# Shaping a minibinder against a thiosulfate sulfurtransferase

The surface that this binder covered on a Bacillota thiosulfate sulfurtransferase centred on a largely hydrophobic stretch of helix. A loop of small residues led into the helix, and aromatic and charged side chains lay around it.

Target sequence: MKRDLKEVQIIDTREKDEYDGAVKYGEKIGGHIPEAINIPFSTLFNDNGTLKSNSDIETILTEAGITKDKKVVSYCTAGIRSAYMTIVLEMLGYSDSLNYDDSFYSWAASSSSEVIK

The starting minibinder, 66 residues long: GIYRFPGYEGLKATIYEVDEDDLDPKYLKDVRYWKEFRFRDENGNIVRVIAAITYKGLPRLYVLKQ

In silico complex, binder last:
Amino acid sequence: MKRDLKEVQIIDTREKDEYDGAVKYGEKIGGHIPEAINIPFSTLFNDNGTLKSNSDIETILTEAGITKDKKVVSYCTAGIRSAYMTIVLEMLGYSDSLNYDDSFYSWAASSSSEVIK
Amino acid sequence: GIYRFPGYEGLKATIYEVDEDDLDPKYLKDVRYWKEFRFRDENGNIVRVIAAITYKGLPRLYVLKQ
């Protein structure tokens, strides 16, 4: 057990069908990381392509159960979409935020990785 | 194209390919927030990028060329 383990919040920023098990990019297996919460990165933006207001994004995060008092790790397939989630989290004061750069592509490739469908 | 990363096609950021020597933080005057990341392309090569959000809320991606 990790000695200083705080509850880690995991955001899957992919589309819902990928979260539910669809394989779109040659991943070894479909699904999501255990306990990951699906927040597609597209939900951060208005229809005109601009970032939503701080209050709208905070509502999305809090309704999904994401809190500022715990570490947040974001991932997608290859780390680019979740990089934007990471900078948005930092802008909103989620200061303990990290991008899993290798993302689900690497997670699914490991024989020891568990996935949830 | 620079849209070769898995899942990248859903990103709607304006994309610039820039020489690393030409990109200075001072040239990002209209950018509210940015951070550098490293990504692996479909060939396994590491590509360095800067993800940025402008003061108007527009996403930008700067792909750093060697």

The binder laid its strands across the target's Ile80, Ala83, Tyr84 and Ile87, while a loop near its N-terminus reached toward target Tyr25. Every structure and effect on binding described here came from computation, with nothing measured at the bench. Each trial was compared with the parent sequence, meaning the best design up to that point.

## Trial 1: p.Pro59Leu

The binder's Pro59 sat in the fourth strand, against target Phe45 and Tyr84. With leucine in its place, the modelled interaction got weaker, and the change was dropped. Leu59 kept both neighbours and also reached target Phe41, so the contacts did not explain the loss.

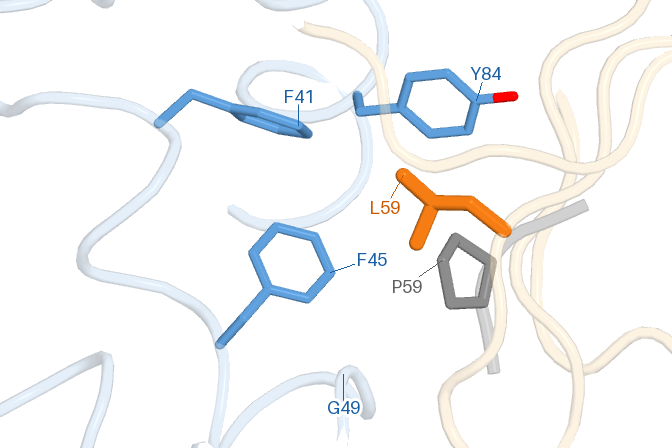
The p.Pro59Leu change, with the old side chain in gray, the new one in orange and target Phe41, Phe45, Gly49 and Tyr84 in blue. In every panel, a dashed line is a polar contact in that particular model; the text follows the consensus of the predictions, so the two can differ.

## Trial 2: p.Phe37Arg

Arginine replaced Phe37, whose ring extended from the binder's second strand to target Ala83, Ile87 and Asn99. The predicted effect was negative, so phenylalanine stayed. Arg37 formed a salt bridge with target Asp101 but left Ile87 and Asn99, and binder Tyr33 lost its hold on target Glu90. The new charge pair probably could not repay the lost packing.

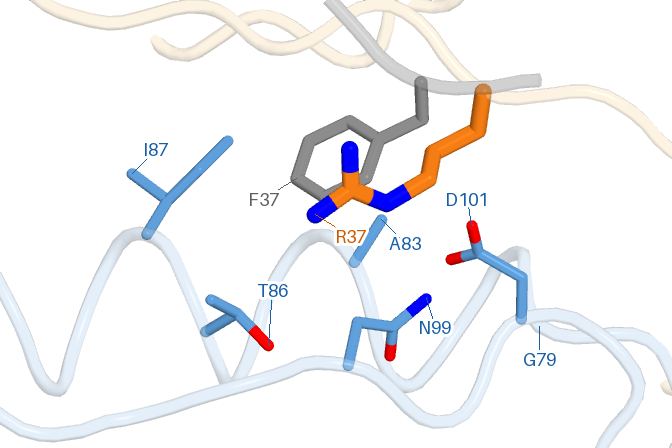
The p.Phe37Arg change beside target Ala83, Ile87, Asn99 and Asp101.

## Trial 3: p.Leu58Met

Binder Leu58, a fourth-strand residue resting on target Thr50, became methionine. This was predicted to be harmless but offered no clear advantage, and the parent sequence stood. Met58 touched target Gly49 as well as Thr50, and the two similarly sized hydrophobic side chains appeared to do much the same job.

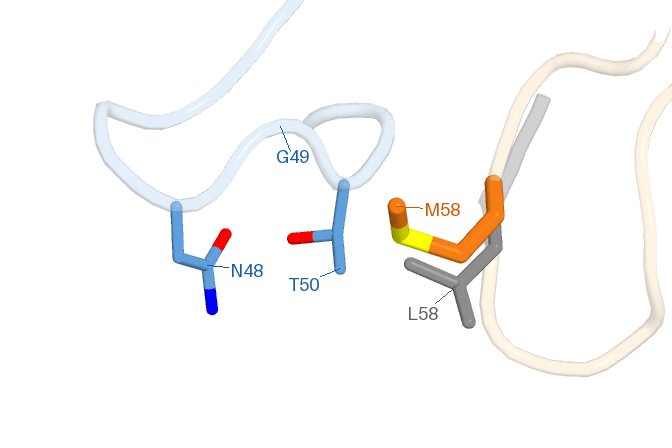
The p.Leu58Met change near target Asn48, Gly49 and Thr50.

## Trial 4: p.Pro6Gln, p.Lys35Pro and p.Phe39Tyr

In the binder, Pro6 lay against target Tyr25 and Ala78, Lys35 touched target Ile87 and paired with Glu90, and Phe39 covered target Gly79 and Ile80. Changing them to glutamine, proline and tyrosine brought a large predicted loss, and the set was discarded. The binder could no longer be placed reliably. Proline lacks a backbone amide hydrogen and may have disrupted the second strand, but no change was tested separately.

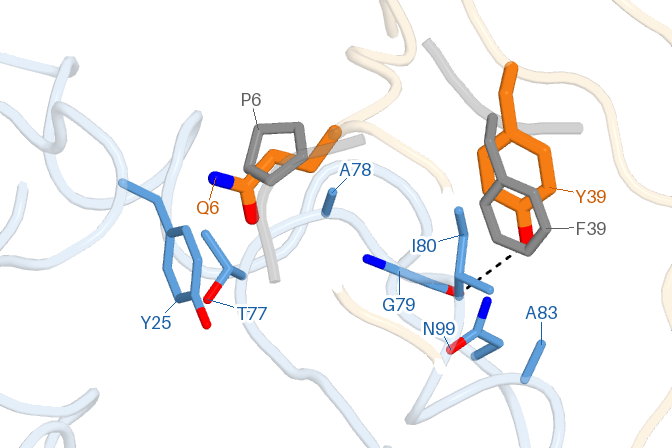
The p.Phe39Tyr and p.Pro6Gln changes with target Tyr25, Ala78, Gly79 and Ile80.

## Trial 5: p.Tyr33Asn

Tyr33, in the binder's second strand, contacted target Ile87, Glu90 and Met91 and hydrogen-bonded to Glu90. Substituting asparagine left the modelled interaction about as strong, and the change was not adopted. Asn33 lost Glu90 but still met Ile87 and Met91, which suggested that the ring and its hydrogen bond were dispensable here.

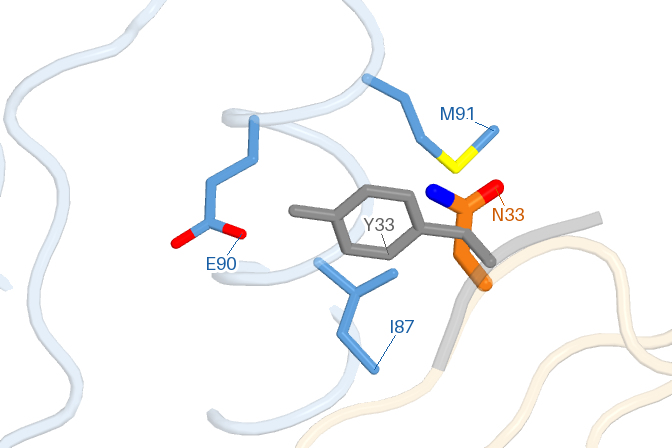
The p.Tyr33Asn change facing target Ile87, Glu90 and Met91.

## Trial 6: p.Trp34Tyr, p.Phe39Val and p.Pro59Leu

Binder Trp34 had no consistent target partner, Phe39 met target Gly79 and Ile80, and Pro59 met target Phe45 and Tyr84. Replacing them with tyrosine, valine and leucine gave a predicted gain, and this design became the parent sequence.

Tyr34 also lacked a lasting contact, Val39 kept both neighbours, and Leu59 added target Phe41 and Leu51. Binder Arg40 gained a backbone-to-backbone hydrogen bond with target Ala78 and a salt bridge with Asp102. A smaller residue at 39 may have let the strand settle closer. Still, no single change could be credited, and p.Pro59Leu alone had been predicted to be harmful.

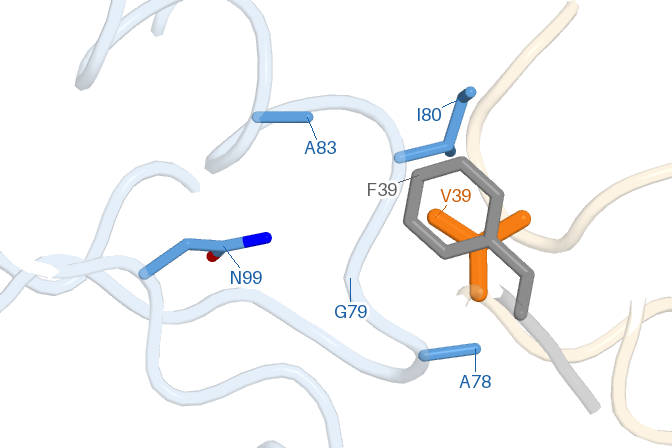
The p.Phe39Val change beside target Ala78, Gly79 and Ile80.

## Trial 7: p.Ala13Gly, p.Phe37Val and p.Arg60His

The binder's loop residue Ala13 grazed target Tyr84, and the backbone of binder Arg60 hydrogen-bonded to that same tyrosine. Binder Phe37 now spanned target Ala83, Thr86, Ile87 and Asn99. Together, the three changes were predicted to be harmful and were set aside. His60 preserved the backbone bond, but Gly13 made no lasting contact and Val37 reached only Ala83. Valine was plausibly too short for this patch, though the other changes may have contributed.

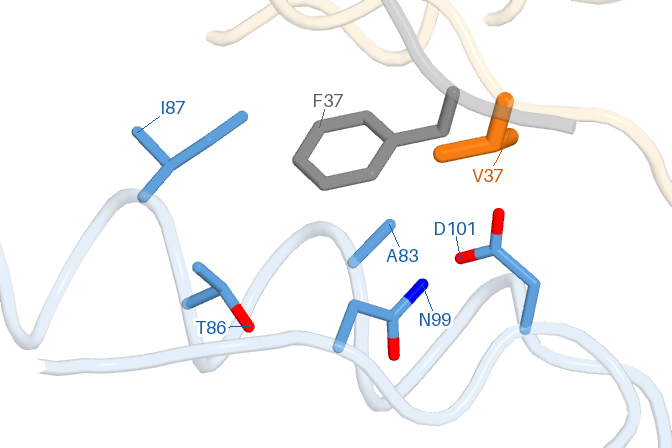
The p.Phe37Val change with target Ala83, Thr86, Ile87 and Asn99.

## Trial 8: p.Phe37Met

Methionine replaced the binder's Phe37 over target Ala83, Thr86, Ile87 and Asn99. The modelled interaction got much weaker, and the parent sequence was retained. Met37 lost only Asn99, while binder Arg32 left target Met91. Those differences seemed modest for so large an effect, but a flexible chain may fill this surface less well than a flat, rigid ring.

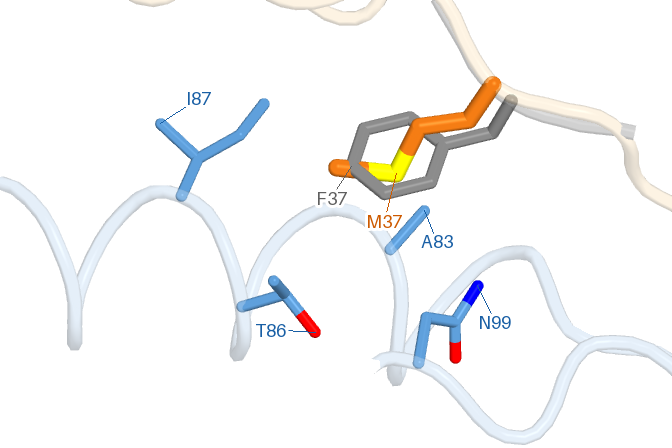
The p.Phe37Met change over target Ala83, Thr86, Ile87 and Asn99.

## Trial 9: p.Leu11Trp, p.Tyr33Lys and p.Arg40Met

The binder's loop residue Leu11 nestled among target Phe41, Arg81 and Tyr84. Binder Tyr33 hydrogen-bonded to target Glu90, and binder Arg40 held target Ala78 and Asp102. The predicted effect of changing all three was strongly negative, and none was kept.

Trp11 added target Ile80 and Lys33 formed a salt bridge with Glu90, but Met40 lost both of arginine's links. Binder Pro6 and Gly7 also let go of target Tyr25. Either the loss at position 40 or displacement of the loop by bulky tryptophan could have mattered.

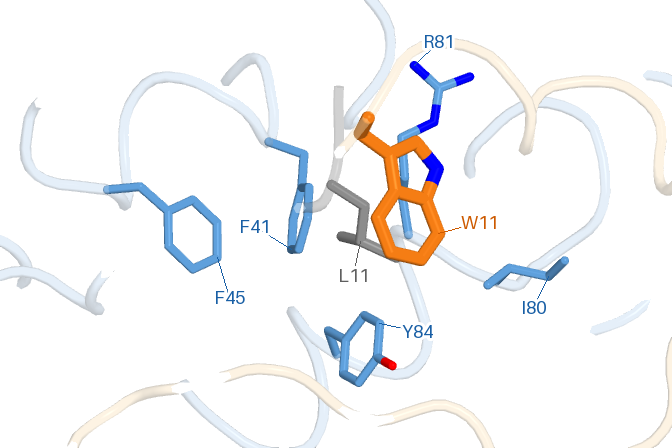
The p.Leu11Trp change among target Phe41, Ile80, Arg81 and Tyr84.

## Trial 10: p.Phe5Leu

Phe5, in the binder's N-terminal loop, leaned on target Ile80. Exchanging it for leucine produced a large predicted loss, so phenylalanine remained. Leu5 still touched Ile80, leaving no obvious explanation in the contacts. The ring may have covered that side chain more fully or supported the loop's shape.

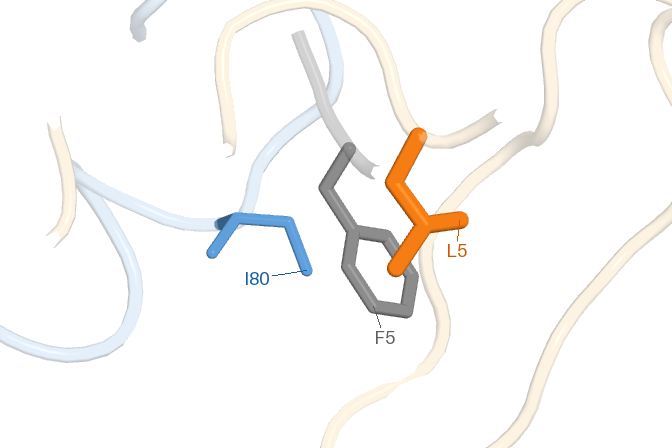
The p.Phe5Leu change next to target Ile80.

## Trial 11: p.Phe37Met, p.Ile53Val and p.Lys56His

Methionine again replaced binder Phe37 on the patch around target Ala83. Alongside it, valine replaced third-strand Ile53, which touched target Leu51 and Ile87, and histidine replaced loop residue Lys56, which brushed target Thr50. The modelled interaction got weaker, and the set was dropped.

Met37 again missed target Asn99, while Val53 and His56 made only glancing contacts. The loss was milder than with p.Phe37Met alone, for reasons the contacts did not make clear.

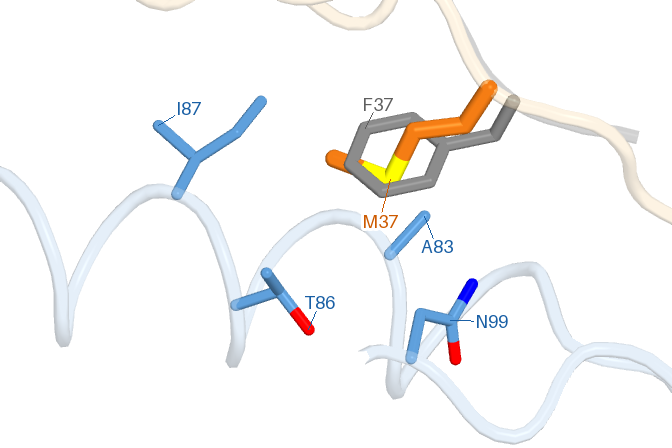
The p.Phe37Met change alongside target Ala83, Thr86, Ile87 and Asn99.

## Trial 12: p.Arg32Asn, p.Arg38Met and p.Gly57Tyr

On the binder's strands, Arg32 rested on target Met91, Arg38 skimmed target Asp101, and Gly57 shared a backbone hydrogen bond with target Leu51. The combined changes were predicted to be harmful and were not carried forward. Tyr57 kept the backbone bond and added packing against Leu51, Met38 stayed marginal, and Asn32 only grazed Met91. Removing two positive charges near acidic target residues may have cost something, though the trial did not isolate a cause.

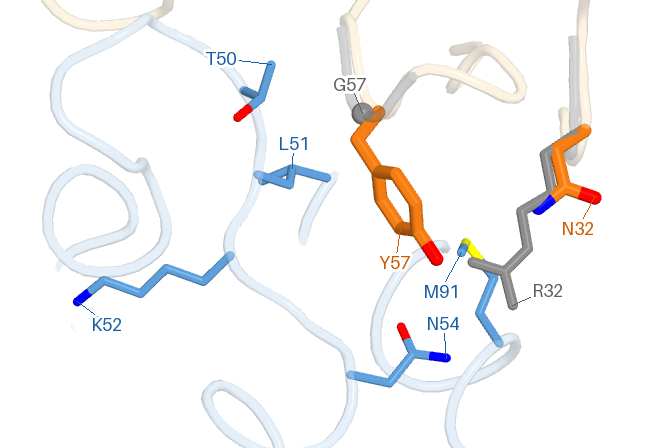
The p.Gly57Tyr and p.Arg32Asn changes with target Thr50, Leu51 and Met91.

## Trial 13: p.Gly1Gln, p.Val39Phe and p.Ile53Leu

Binder Gly1 had no regular contact with the target, Val39 sat on target Gly79 and Ile80, and Ile53 met target Leu51 and Ile87. With glutamine, phenylalanine and leucine in these places, the modelled interaction got far weaker, and the parent sequence stood. No dependable arrangement of the complex emerged. Phenylalanine at 39 had been accommodated in the starting design, so any crowding it caused would presumably have depended on the other substitutions.

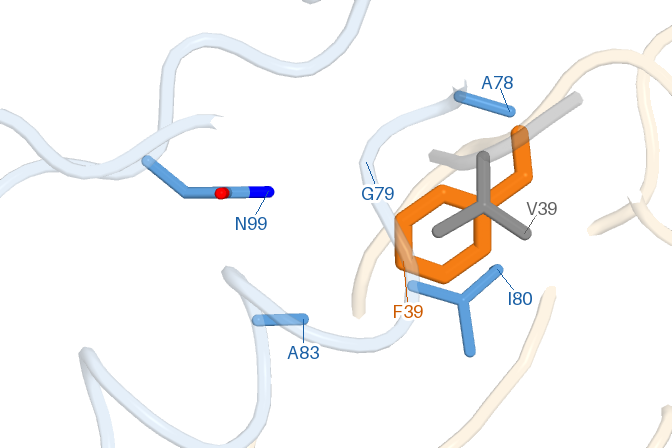
The p.Val39Phe change near target Ala78, Gly79, Ile80 and Ala83.

## Trial 14: p.Gly7Asp

Aspartate replaced the binder's loop residue Gly7, whose backbone hydrogen-bonded to target Tyr25. The result was a predicted loss, and glycine stayed. Asp7 touched target Cys76, Thr77, Ala78, Ile80 and Arg81, with hydrogen bonds to the backbone of Thr77 and Ala78 and a salt bridge to Arg81. However, the hydrogen bonds to Tyr25 from binder positions 7 and 9 disappeared. Their loss, plus the cost of stripping water from a carboxylate, may have outweighed the additions.

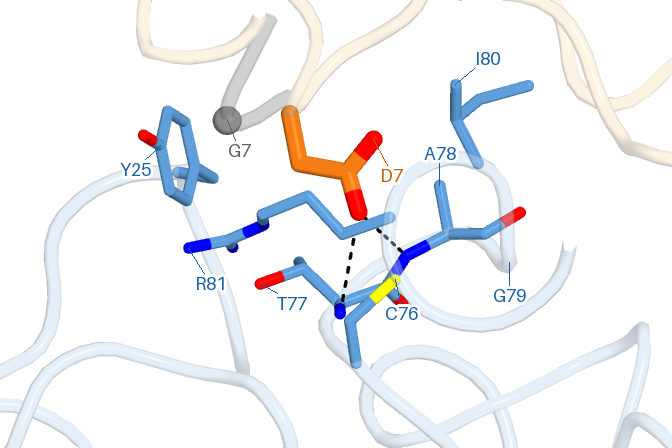
The p.Gly7Asp change among target Tyr25, Thr77, Ala78 and Arg81.

## Trial 15: p.Val39Ala

Binder Val39, lying against target Gly79 and Ile80, was trimmed to alanine. The predicted effect was negative, and valine was retained. Ala39 touched only Ile80, and binder Leu61 lost its packing against target Tyr84, although binder Arg38 gained a salt bridge with target Asp101. A lone methyl group probably left this spot underfilled.

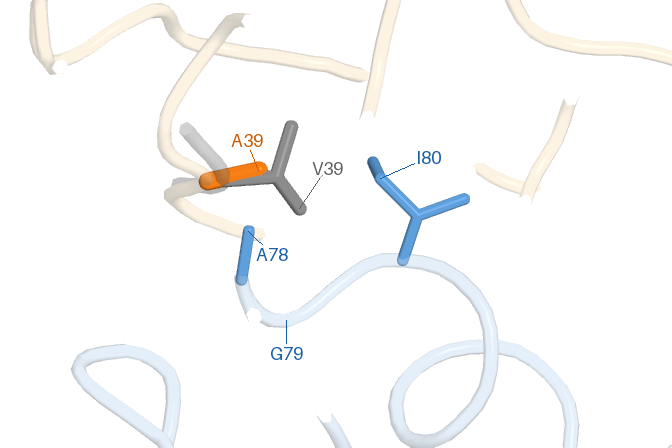
The p.Val39Ala change beside target Ala78, Gly79 and Ile80.

## Trial 16: p.Gly10Tyr

Gly10, in the binder's N-terminal loop, made only faint contact with target Phe45. Tyrosine there was predicted to be helpful and joined the parent sequence. Tyr10 lay against target Glu15 and Arg81 and hydrogen-bonded to Lys24, while binder Glu9 and Lys12 gained packing against target Tyr25 and Gly49, respectively. Tyrosine likely suited this charged rim because its ring can rest on the carbon portions of long side chains while its hydroxyl meets polar groups.

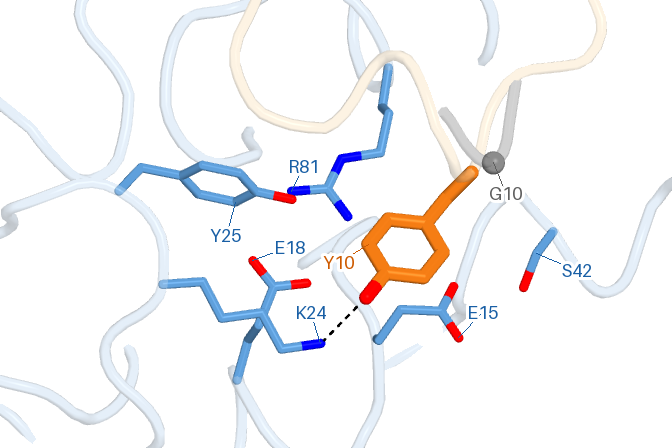
The p.Gly10Tyr change with target Glu15, Lys24, Tyr25 and Arg81.

## The resulting design

The best design overall carried p.Gly10Tyr, p.Trp34Tyr, p.Phe39Val and p.Pro59Leu. Its modelled interaction was much stronger than that of the starting design, and its interface was predicted with confidence.

Final sequence: GIYRFPGYEYLKATIYEVDEDDLDPKYLKDVRYYKEFRVRDENGNIVRVIAAITYKGLLRLYVLKQ

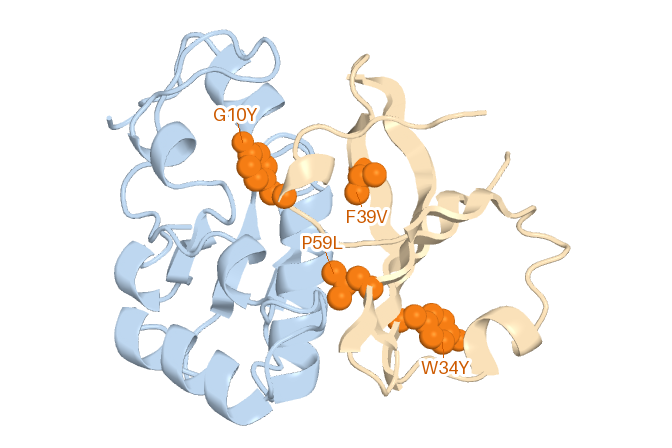
The whole final complex, with the target in pale blue, the binder in pale orange and the side chains that differ from the start as orange spheres.

## What this target wants from a binder

The predictions favored hydrophobic cover along the target helix, most clearly phenylalanine at binder position 5, against target Ile80, and at position 37, across target Ala83, Thr86, Ile87 and Asn99. Valine did better than alanine at binder position 39, and tyrosine at 10 extended the interface onto the charged rim. Binder Leu11, Ile53, Leu59 and Leu61 surrounded target Tyr84, though Leu59 was favored only as part of a combination. Polar links from binder Gly7 and Glu9 to target Tyr25, and from binder Arg40 to target Ala78 and Asp102, accompanied this packing. Binder positions 33 and 58 tolerated asparagine and methionine, respectively.

The predictions argued against replacing either phenylalanine with the non-aromatic residues tried, or putting aspartate at position 7. Proline at 35 and removal of Arg40 were also suspect, although both were tested only in combinations. New salt bridges repeatedly failed to bring a predicted gain when existing packing or hydrogen bonds were lost along the way.